# Designing a Minibinder for a Pyridoxamine 5'-Phosphate Oxidase Family Protein

The target is a pyridoxamine 5'-phosphate oxidase family protein from Candidatus Saccharibacteria.

Target sequence: MTSDGPLVKVKSLLKEAKHMCIAVVTDDGSPWVVPVVIRHHRGAKLSWVSSVRTVHSRAIEREPRIAITIFLTQHDEWKEVGFYATAIAKKGIPMPGGYATYTATIERAWYNGQEHKKTEIAIENL

Starting binder sequence: NEKIEKIIEYSQNVKEYAQAVIKLLKELKAESSSKKRKQKMEYILNGLELIRDKSLDMIELMKELMQ

In silico complex, binder last:
């Protein structure tokens, strides 16, 4: 009997999750973290829509390096499972109302499973 | 049905991206600055790629429903 490997678990997590948390660096070098709705993912790219005026949108214009985490919140049992990534974020097409698309291109990604072990995922396999 | 609701949502996303692409294409026709033209073209390409990718997602969902 074999369990699903980290890649299979990451793909399942990406299908189920509605939100991701992104960590950005603000003007004064401080960390700032916010949840955003995952509008789309394909391969190593994750996209969302935000107002261009938000703290995270302005921070990305100055410092495009971000970190990402994705996890599920509806488990009855505590599990140390999650997806972690470093990425480069870029503003995309402007949308009405002062919004724009944003796309994070993942550079490195990891899965942390029940063994309390972070396993790096080859991003070309995403 | 959850898949139908997703297809509806994704169709609305595609509509929004298409409207934004049309607006920028009209602006591009009138833009003389080389730097601003390049930026608009990059934004337009981003919008077109999102339309493509979201449409592929909708097709896959529809295929699953047809099972």
């Amino acid at each position: 009997m074999t369990s699903d490997g980290p890649l299979v678990k990451v793909k399942s997590l990406l299908k189920e999750a509605k939100h991701m948390c992104i960590a950005v660096v603000t003007d004064d070098g401080s960390p700032w973290v916010v949840p955003v709705v995952i509008r789309h993912h394909r391969g190593a790219k994750l996209s969302w829509v935000s107002s261009v005026r938000t703290v995270h949108s302005r921070a990305i214009e100055r410092e495009p390096r971000i970190a990402i985490t994705i996890f599920l919140t509806q488990h009855d049992e505590w599990k140390e499972v999650g997806f972690y990534a470093t990425a480069i974020a870029k503003k995309g097409i402007p949308m009405p109302g002062g919004y724009a698309t944003y796309t994070a291109t993942i550079e490195r990604a990891w899965y942390n499973g029940q063994e309390h072990k972070k396993t790096e995922i080859a991003i070309e396999n995403l | 049905n959850e898949k139908i609701e997703k297809i509806i949502e994704y169709s609305q996303n595609v509509k929004e991206y298409a409207q934004a692409v049309i607006k920028l294409l009209k602006e591009l026709k009138a833009e003389s600055s080389s730097k601003k033209r390049k930026q608009k073209m990059e934004y337009i390409l981003n919008g077109l790629e999102l339309i493509r990718d979201k449409s592929l997602d909708m097709i896959e969902l529809m295929k699953e429903l047809m099972q």

Every structure and binding outcome here comes from computational prediction, not measurement.

## Around the target's Ile93

Problem: The starting binder is our baseline, the design to beat. What does Glu16Lys/Ala20Lys/Leu24Met do in its first helix?

Solution: Predicted affinity falls sharply. In the baseline, Glu16 forms a salt bridge with the target's Arg39, while Ala20 and Leu24 rest on its Ile93. The mutant has no reliable bound structure. Lys16 may trade attraction to Arg39 for repulsion, though any of the substitutions could contribute.

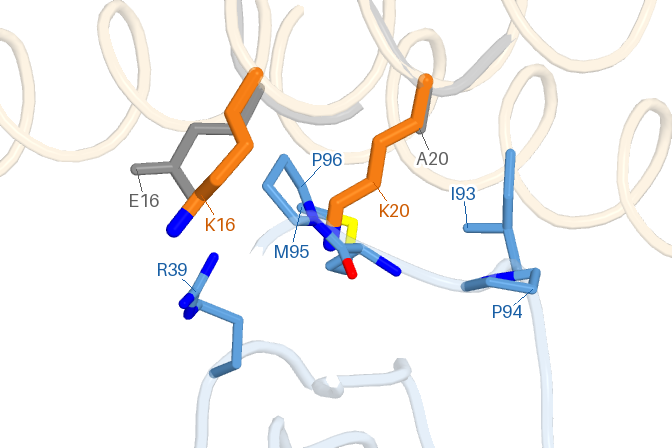
Ala20Lys and Glu16Lys overlaid on the baseline pose near Arg39 and Ile93, with old side chains gray, new ones orange and target residues blue. Each close-up shows one of several predicted models, with close polar atoms joined by dashes; the discussion ignores those that don't recur across predictions.

Problem: How does Ala20Glu/Asn46Asp, with one substitution in each helix, compare?

Solution: It ranks about level, so the baseline stays. Glu20 reaches beyond the target's Ile93 to Met95 and Pro96. Asp46 keeps Asn46's contact with the target's Gly92 and hydrogen bond to the Ile93 backbone, but drops the bond to Thr101. The binder's Asn13 also leaves Arg39. These changes may cancel out.

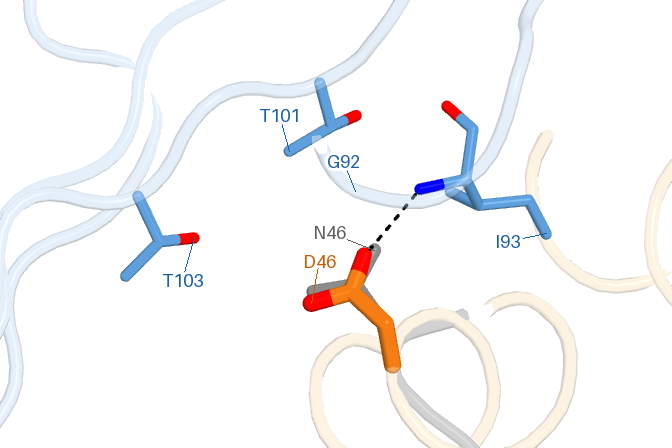
Asn46Asp beside the target's Gly92, Ile93 and Thr101.

Problem: What follows from Val21Ile/Gly47Met/Leu56Ala?

Solution: A large predicted loss follows. Val21 and Gly47 only graze the target's Ile93, and Leu56 lies against its Arg42. The mutant cannot be placed with confidence. Added bulk might crowd Ile93 or the binder's own core, while alanine offers Arg42 less nonpolar surface.

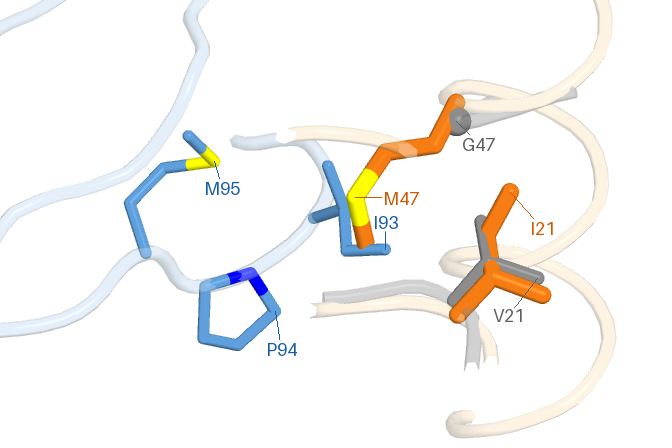
Gly47Met and Val21Ile overlaid on the baseline pose near the target's Ile93, Pro94 and Met95.

Problem: How does the binder fare with Ala20Phe/Tyr43Lys/Asp53Trp?

Solution: This mutant is computed to be strongly unfavorable. The baseline's Tyr43 covers the target's Gly92, Ile93 and Pro94, and Asp53 touches His40 and pairs with Arg42. No dependable pose remains. Lysine lacks tyrosine's flat packing face, and the new rings at 20 and 53 may fit poorly.

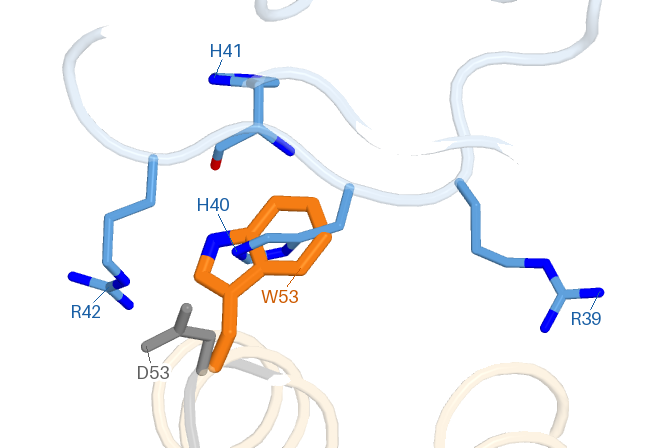
Asp53Trp overlaid on the baseline pose near the target's His40 and Arg42.

## Between the target's Arg39 and Thr101

Problem: What is the effect of Glu16Tyr/Leu50Ala?

Solution: The pair is predicted to diminish binding greatly, and its placement is uncertain. Tyrosine cannot reproduce Glu16's salt bridge with the target's Arg39, and alanine has less reach than Leu50, which leans on Thr101. Either change could matter.

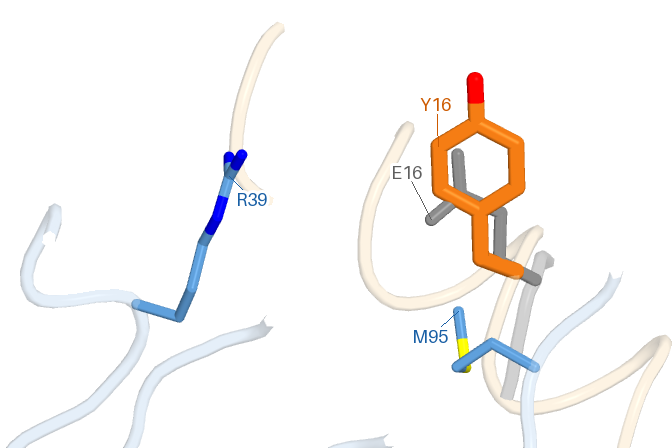
Glu16Tyr beside the target's Arg39 and Met95.

Problem: Where does Asn46His/Asp57Ser, in the second helix, rank?

Solution: It ranks far lower, with no trustworthy pose. Serine gives up Asp57's salt bridge to the target's Arg42. Histidine's ring may be too bulky for the spot where Asn46 bonds to the target's Ile93 backbone and Thr101. This mutant cannot separate the two effects.

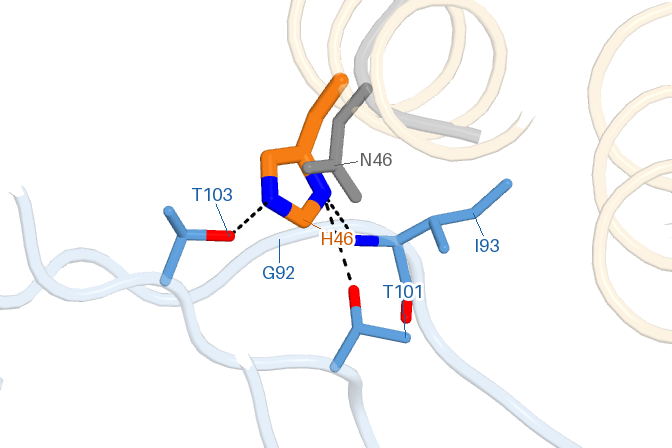
Asn46His beside the target's Gly92, Ile93 and Thr101.

Problem: What happens with Glu16Ile/Leu50Arg?

Solution: Predicted affinity falls, and the binding geometry is again unresolved. Isoleucine removes the acid that pairs with the target's Arg39. Arginine brings a long, charged chain to Leu50's place beside Thr101, where it may be hard to accommodate.

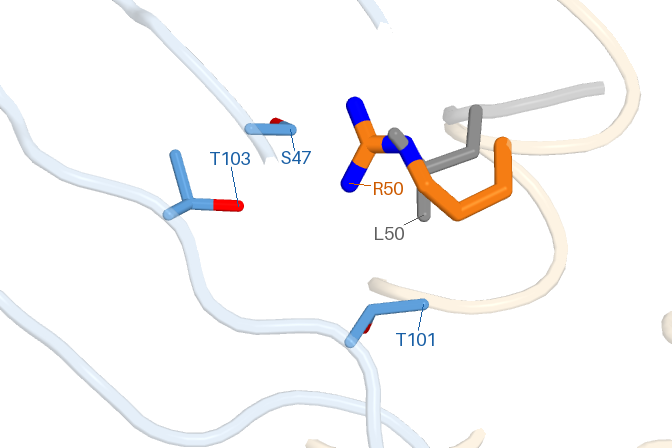
Leu50Arg near the target's Ser47, Thr101 and Thr103.

Problem: What should we expect from Ala20Gln/Asn46Asp?

Solution: This is a predicted gain, and the mutant becomes the baseline. Gln20 extends alanine's contact with the target's Ile93 to Met95 and Pro96. Asp46 holds Gly92 and the Ile93 backbone but loses the Thr101 bond. Only residue 20 distinguishes this mutant from Ala20Glu/Asn46Asp, so glutamine is favored over glutamate here. A neutral amide probably costs less than a charge to bury against this nonpolar patch.

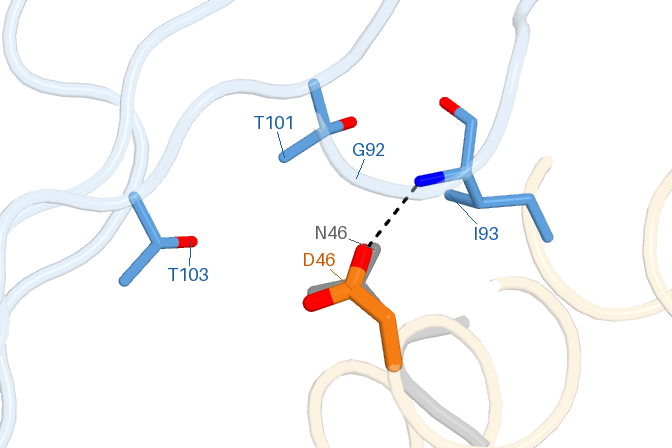
Asn46Asp with the target's Gly92, Ile93, Thr101 and Thr103.

Problem: How does Val21Ala/Asp46Asn/Leu50Trp compare with this baseline?

Solution: It ranks lower and is set aside. Ala21 still skims the target's Ile93, and Asn46 regains the Thr101 bond. Where Leu50 touches the target's His40 and Thr101, Trp50 spreads over Arg39, Ser47, Trp48, Val49 and Thr101. Yet the binder's Glu16 loses its salt bridge, perhaps because the large ring disturbs Arg39. More contact need not mean a better fit.

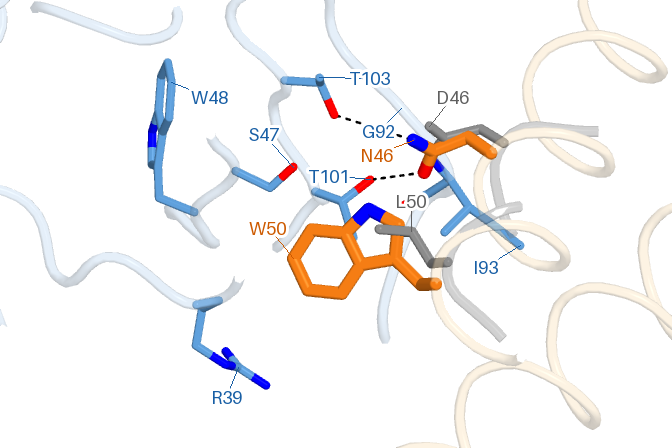
Leu50Trp and Asp46Asn among the target's Arg39, Ser47, Trp48, Ile93 and Thr101.

## Along the strand carrying the target's His40

Problem: What comes of Leu50Asn/Lys54Tyr/Glu64Arg in the second helix?

Solution: The combination is predicted to boost binding and is carried forward. Asn50 retains only a faint touch on the target's Thr101. Tyr54, like lysine, bonds to the Arg39 backbone and rests on His40, and neither residue at 64 makes a steady contact. The binder's Tyr17 gains packing on Ile93 and a hydrogen bond to Thr101, while its Asp53 loses a salt bridge and backbone bond to Arg42. Better seating of Tyr17 may help, but no substitution can be credited alone.

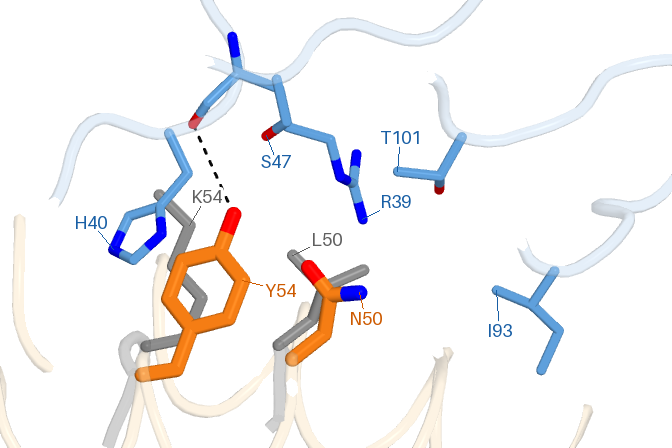
Lys54Tyr and Leu50Asn near the target's Arg39, His40 and Thr101.

Problem: How is binding affected by Tyr17Asp/Asp53Asn?

Solution: The mutant is computed to be unfavorable. Tyr17 bonds to the target's Arg39 and Thr101 and lies against Arg39, Ile93 and Met95, whereas Asp17 offers only a salt bridge to Arg39. Asn53 touches Arg42 as aspartate does. The binder's Tyr10, Asn13 and Gln20 pick up packing, but Tyr54 loses its bond to the Arg39 backbone. An ion pair seems a poor exchange for the bridging ring.

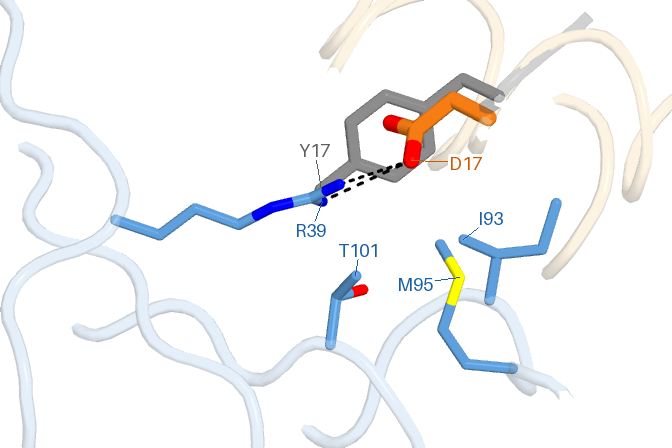
Tyr17Asp among the target's Arg39, Ile93, Met95 and Thr101.

Problem: What does Tyr54Asn/Asp57Ser do?

Solution: Predicted affinity rises, giving a new baseline. Asn54 stays on the target's His40 but releases the Arg39 backbone, and Ser57 keeps a hydrogen bond to His40 without the Arg42 salt bridge. In the binder's first helix, Lys6 now bonds to the target's Lys15 backbone, Tyr10 meets His40, and Asn13 bonds to the Arg39 backbone. Smaller side chains may let that helix settle closer. Asp57Ser also appears in the earlier predicted loss with Asn46His, so context matters.

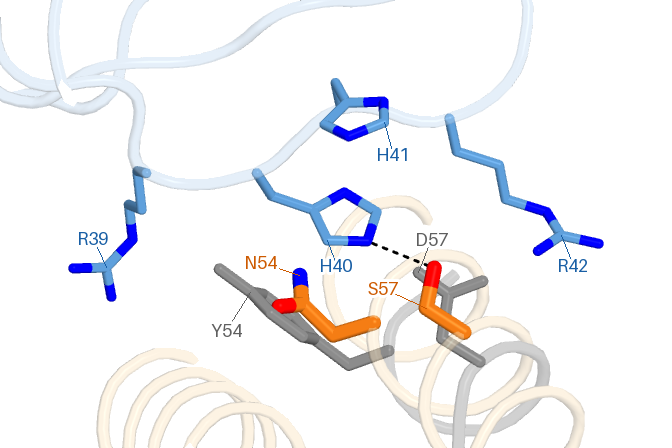
Asp57Ser and Tyr54Asn along the target's Arg39, His40 and Arg42.

## The flanks and center of the interface

Problem: Where does Tyr43Arg/Asp46Tyr leave the design?

Solution: It ranks far below the baseline. Tyr43 and Asp46 together grip the target's stretch from Gly92 to Pro94, and without them no convincing pose emerges. Arginine may cover that surface poorly, while tyrosine, like histidine earlier, may be too large at 46.

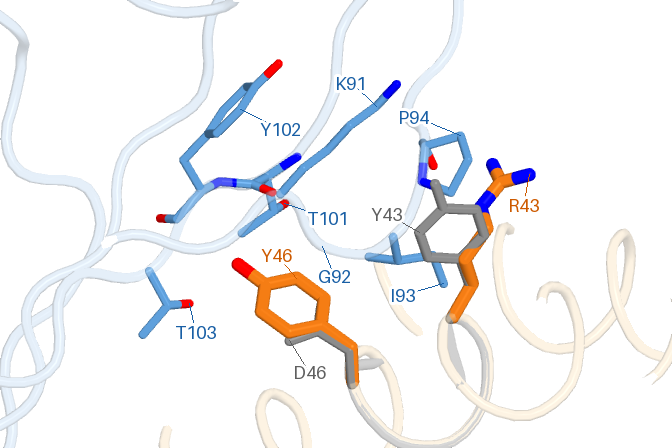
Asp46Tyr and Tyr43Arg overlaid on the baseline pose beside the target's Gly92, Ile93 and Pro94.

Problem: What results from Asn50Ser/Ser57Arg?

Solution: The predicted loss is large. Position 50 shifts its light contact from the target's Ser47 and Thr101 to His40. Arg57 abandons serine's bond to His40 and lies against the target's Lys15, while the binder's Arg52 nears Arg42. The binder's Tyr17 moves its hydrogen bonding from Arg39 to His40, Tyr10 leaves His40, and Asn13 releases the Arg39 backbone. Repulsion between positive charges plausibly skews the interface.

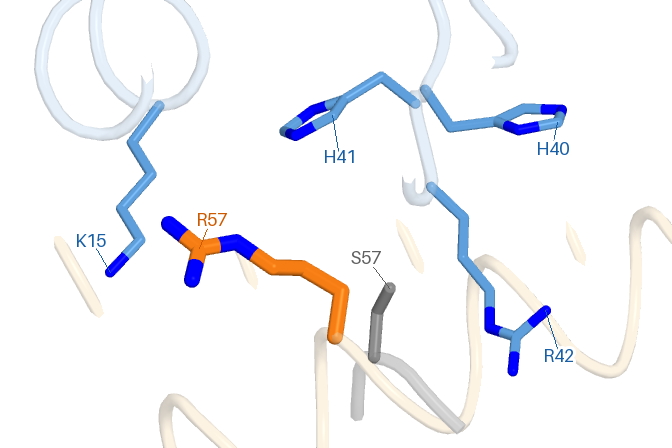
Ser57Arg near the target's Lys15, His40 and Arg42.

Problem: How does Tyr17Gln/Gln20Ser/Leu56Phe fare?

Solution: Predicted affinity falls steeply. Gln17 bonds to the target's Thr101 but lacks tyrosine's packing and its bond to Arg39. Ser20 keeps Ile93 and bonds to the Pro94 backbone, yet no longer reaches Met95 or Pro96. Phe56 stays on Arg42, which the binder's Asp53 leaves. The new hydrogen bonds, including one from the binder's Asn13 backbone to Arg39, apparently cannot replace the lost packing.

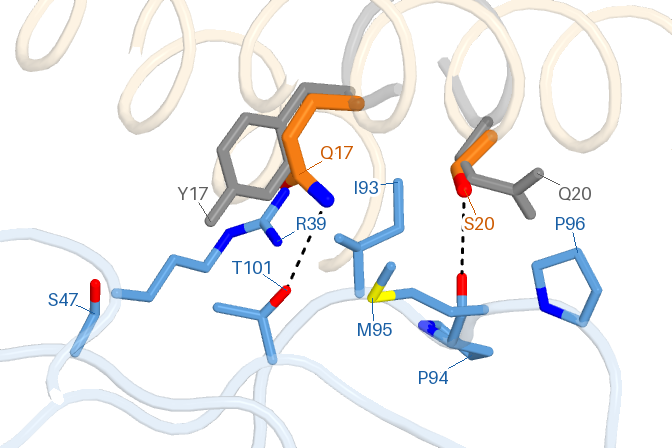
Tyr17Gln and Gln20Ser near the target's Arg39, Ile93, Pro94, Met95 and Thr101.

Problem: What is the effect of Tyr10Thr/Tyr17Glu/Gln20His in the first helix?

Solution: The mutant is computed to be highly unfavorable, and its position on the target is unclear. It removes Tyr10's ring from the target's His40, Tyr17's ring from between Arg39 and Ile93, and Gln20's flexible chain from Met95 and Pro96. The replacements probably cannot cover the same surface.

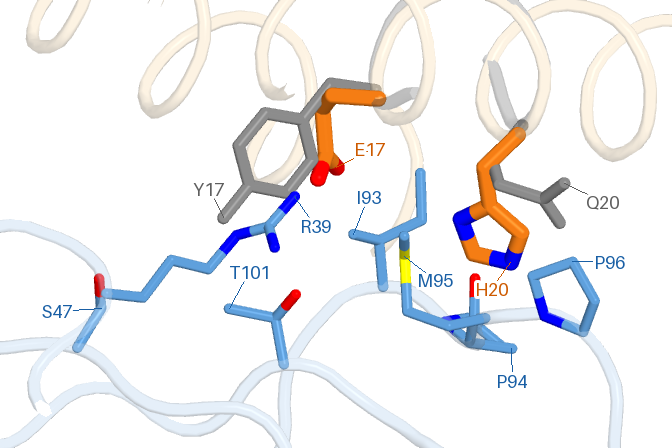
Tyr17Glu and Gln20His overlaid on the baseline pose near the target's Arg39, Ile93, Met95 and Pro96.

## The interface as a whole

The best design carries Ala20Gln/Asn46Asp/Leu50Asn/Lys54Asn/Asp57Ser/Glu64Arg. It ranks far higher than the start and has a confidently predicted interface.

Final binder sequence: NEKIEKIIEYSQNVKEYAQQVIKLLKELKAESSSKKRKQKMEYILDGLENIRDNSLSMIELMKRLMQ

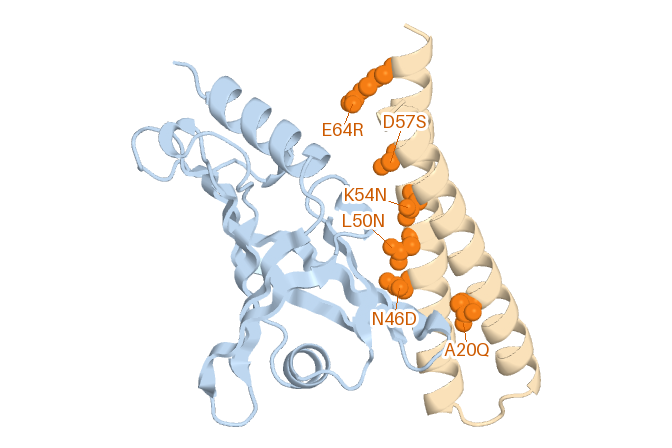
The final complex, with the target pale blue, the binder pale orange and side chains that differ from the start as orange spheres.

Because substitutions come in groups, most preferences are inferences. At the center, the predictions favor an acid at binder position 16 to pair with the target's Arg39, supported by a polar Asn13. They favor tyrosine at 17, whose ring spans Arg39, Ile93 and Thr101 while its hydroxyl can hydrogen bond.

Along the target's stretch from Gly92 to Pro96, they favor neutral glutamine at 20, nonpolar Leu24, aromatic Tyr43, and a compact residue such as aspartate at 46 to meet the Ile93 backbone. Asparagine at 50 suffices, despite little direct contact.

The target's His40 is well served by the binder's Tyr10 and the small, polar Asn54 and Ser57. The target's Arg42 takes packing from Asp53 and Leu56 and a salt bridge from Glu60.

The predictions argue against removing Glu16, Tyr17 or Tyr43, placing rings at 20 or 46, or putting long, bulky side chains at 50. They also suggest avoiding positive charge at 16 and 57, near the target's Arg39 and Lys15. Some like-charge proximity is tolerated, however, since the best design leaves its Arg52 near the target's Lys45 and its Arg64 near the target's Lys15.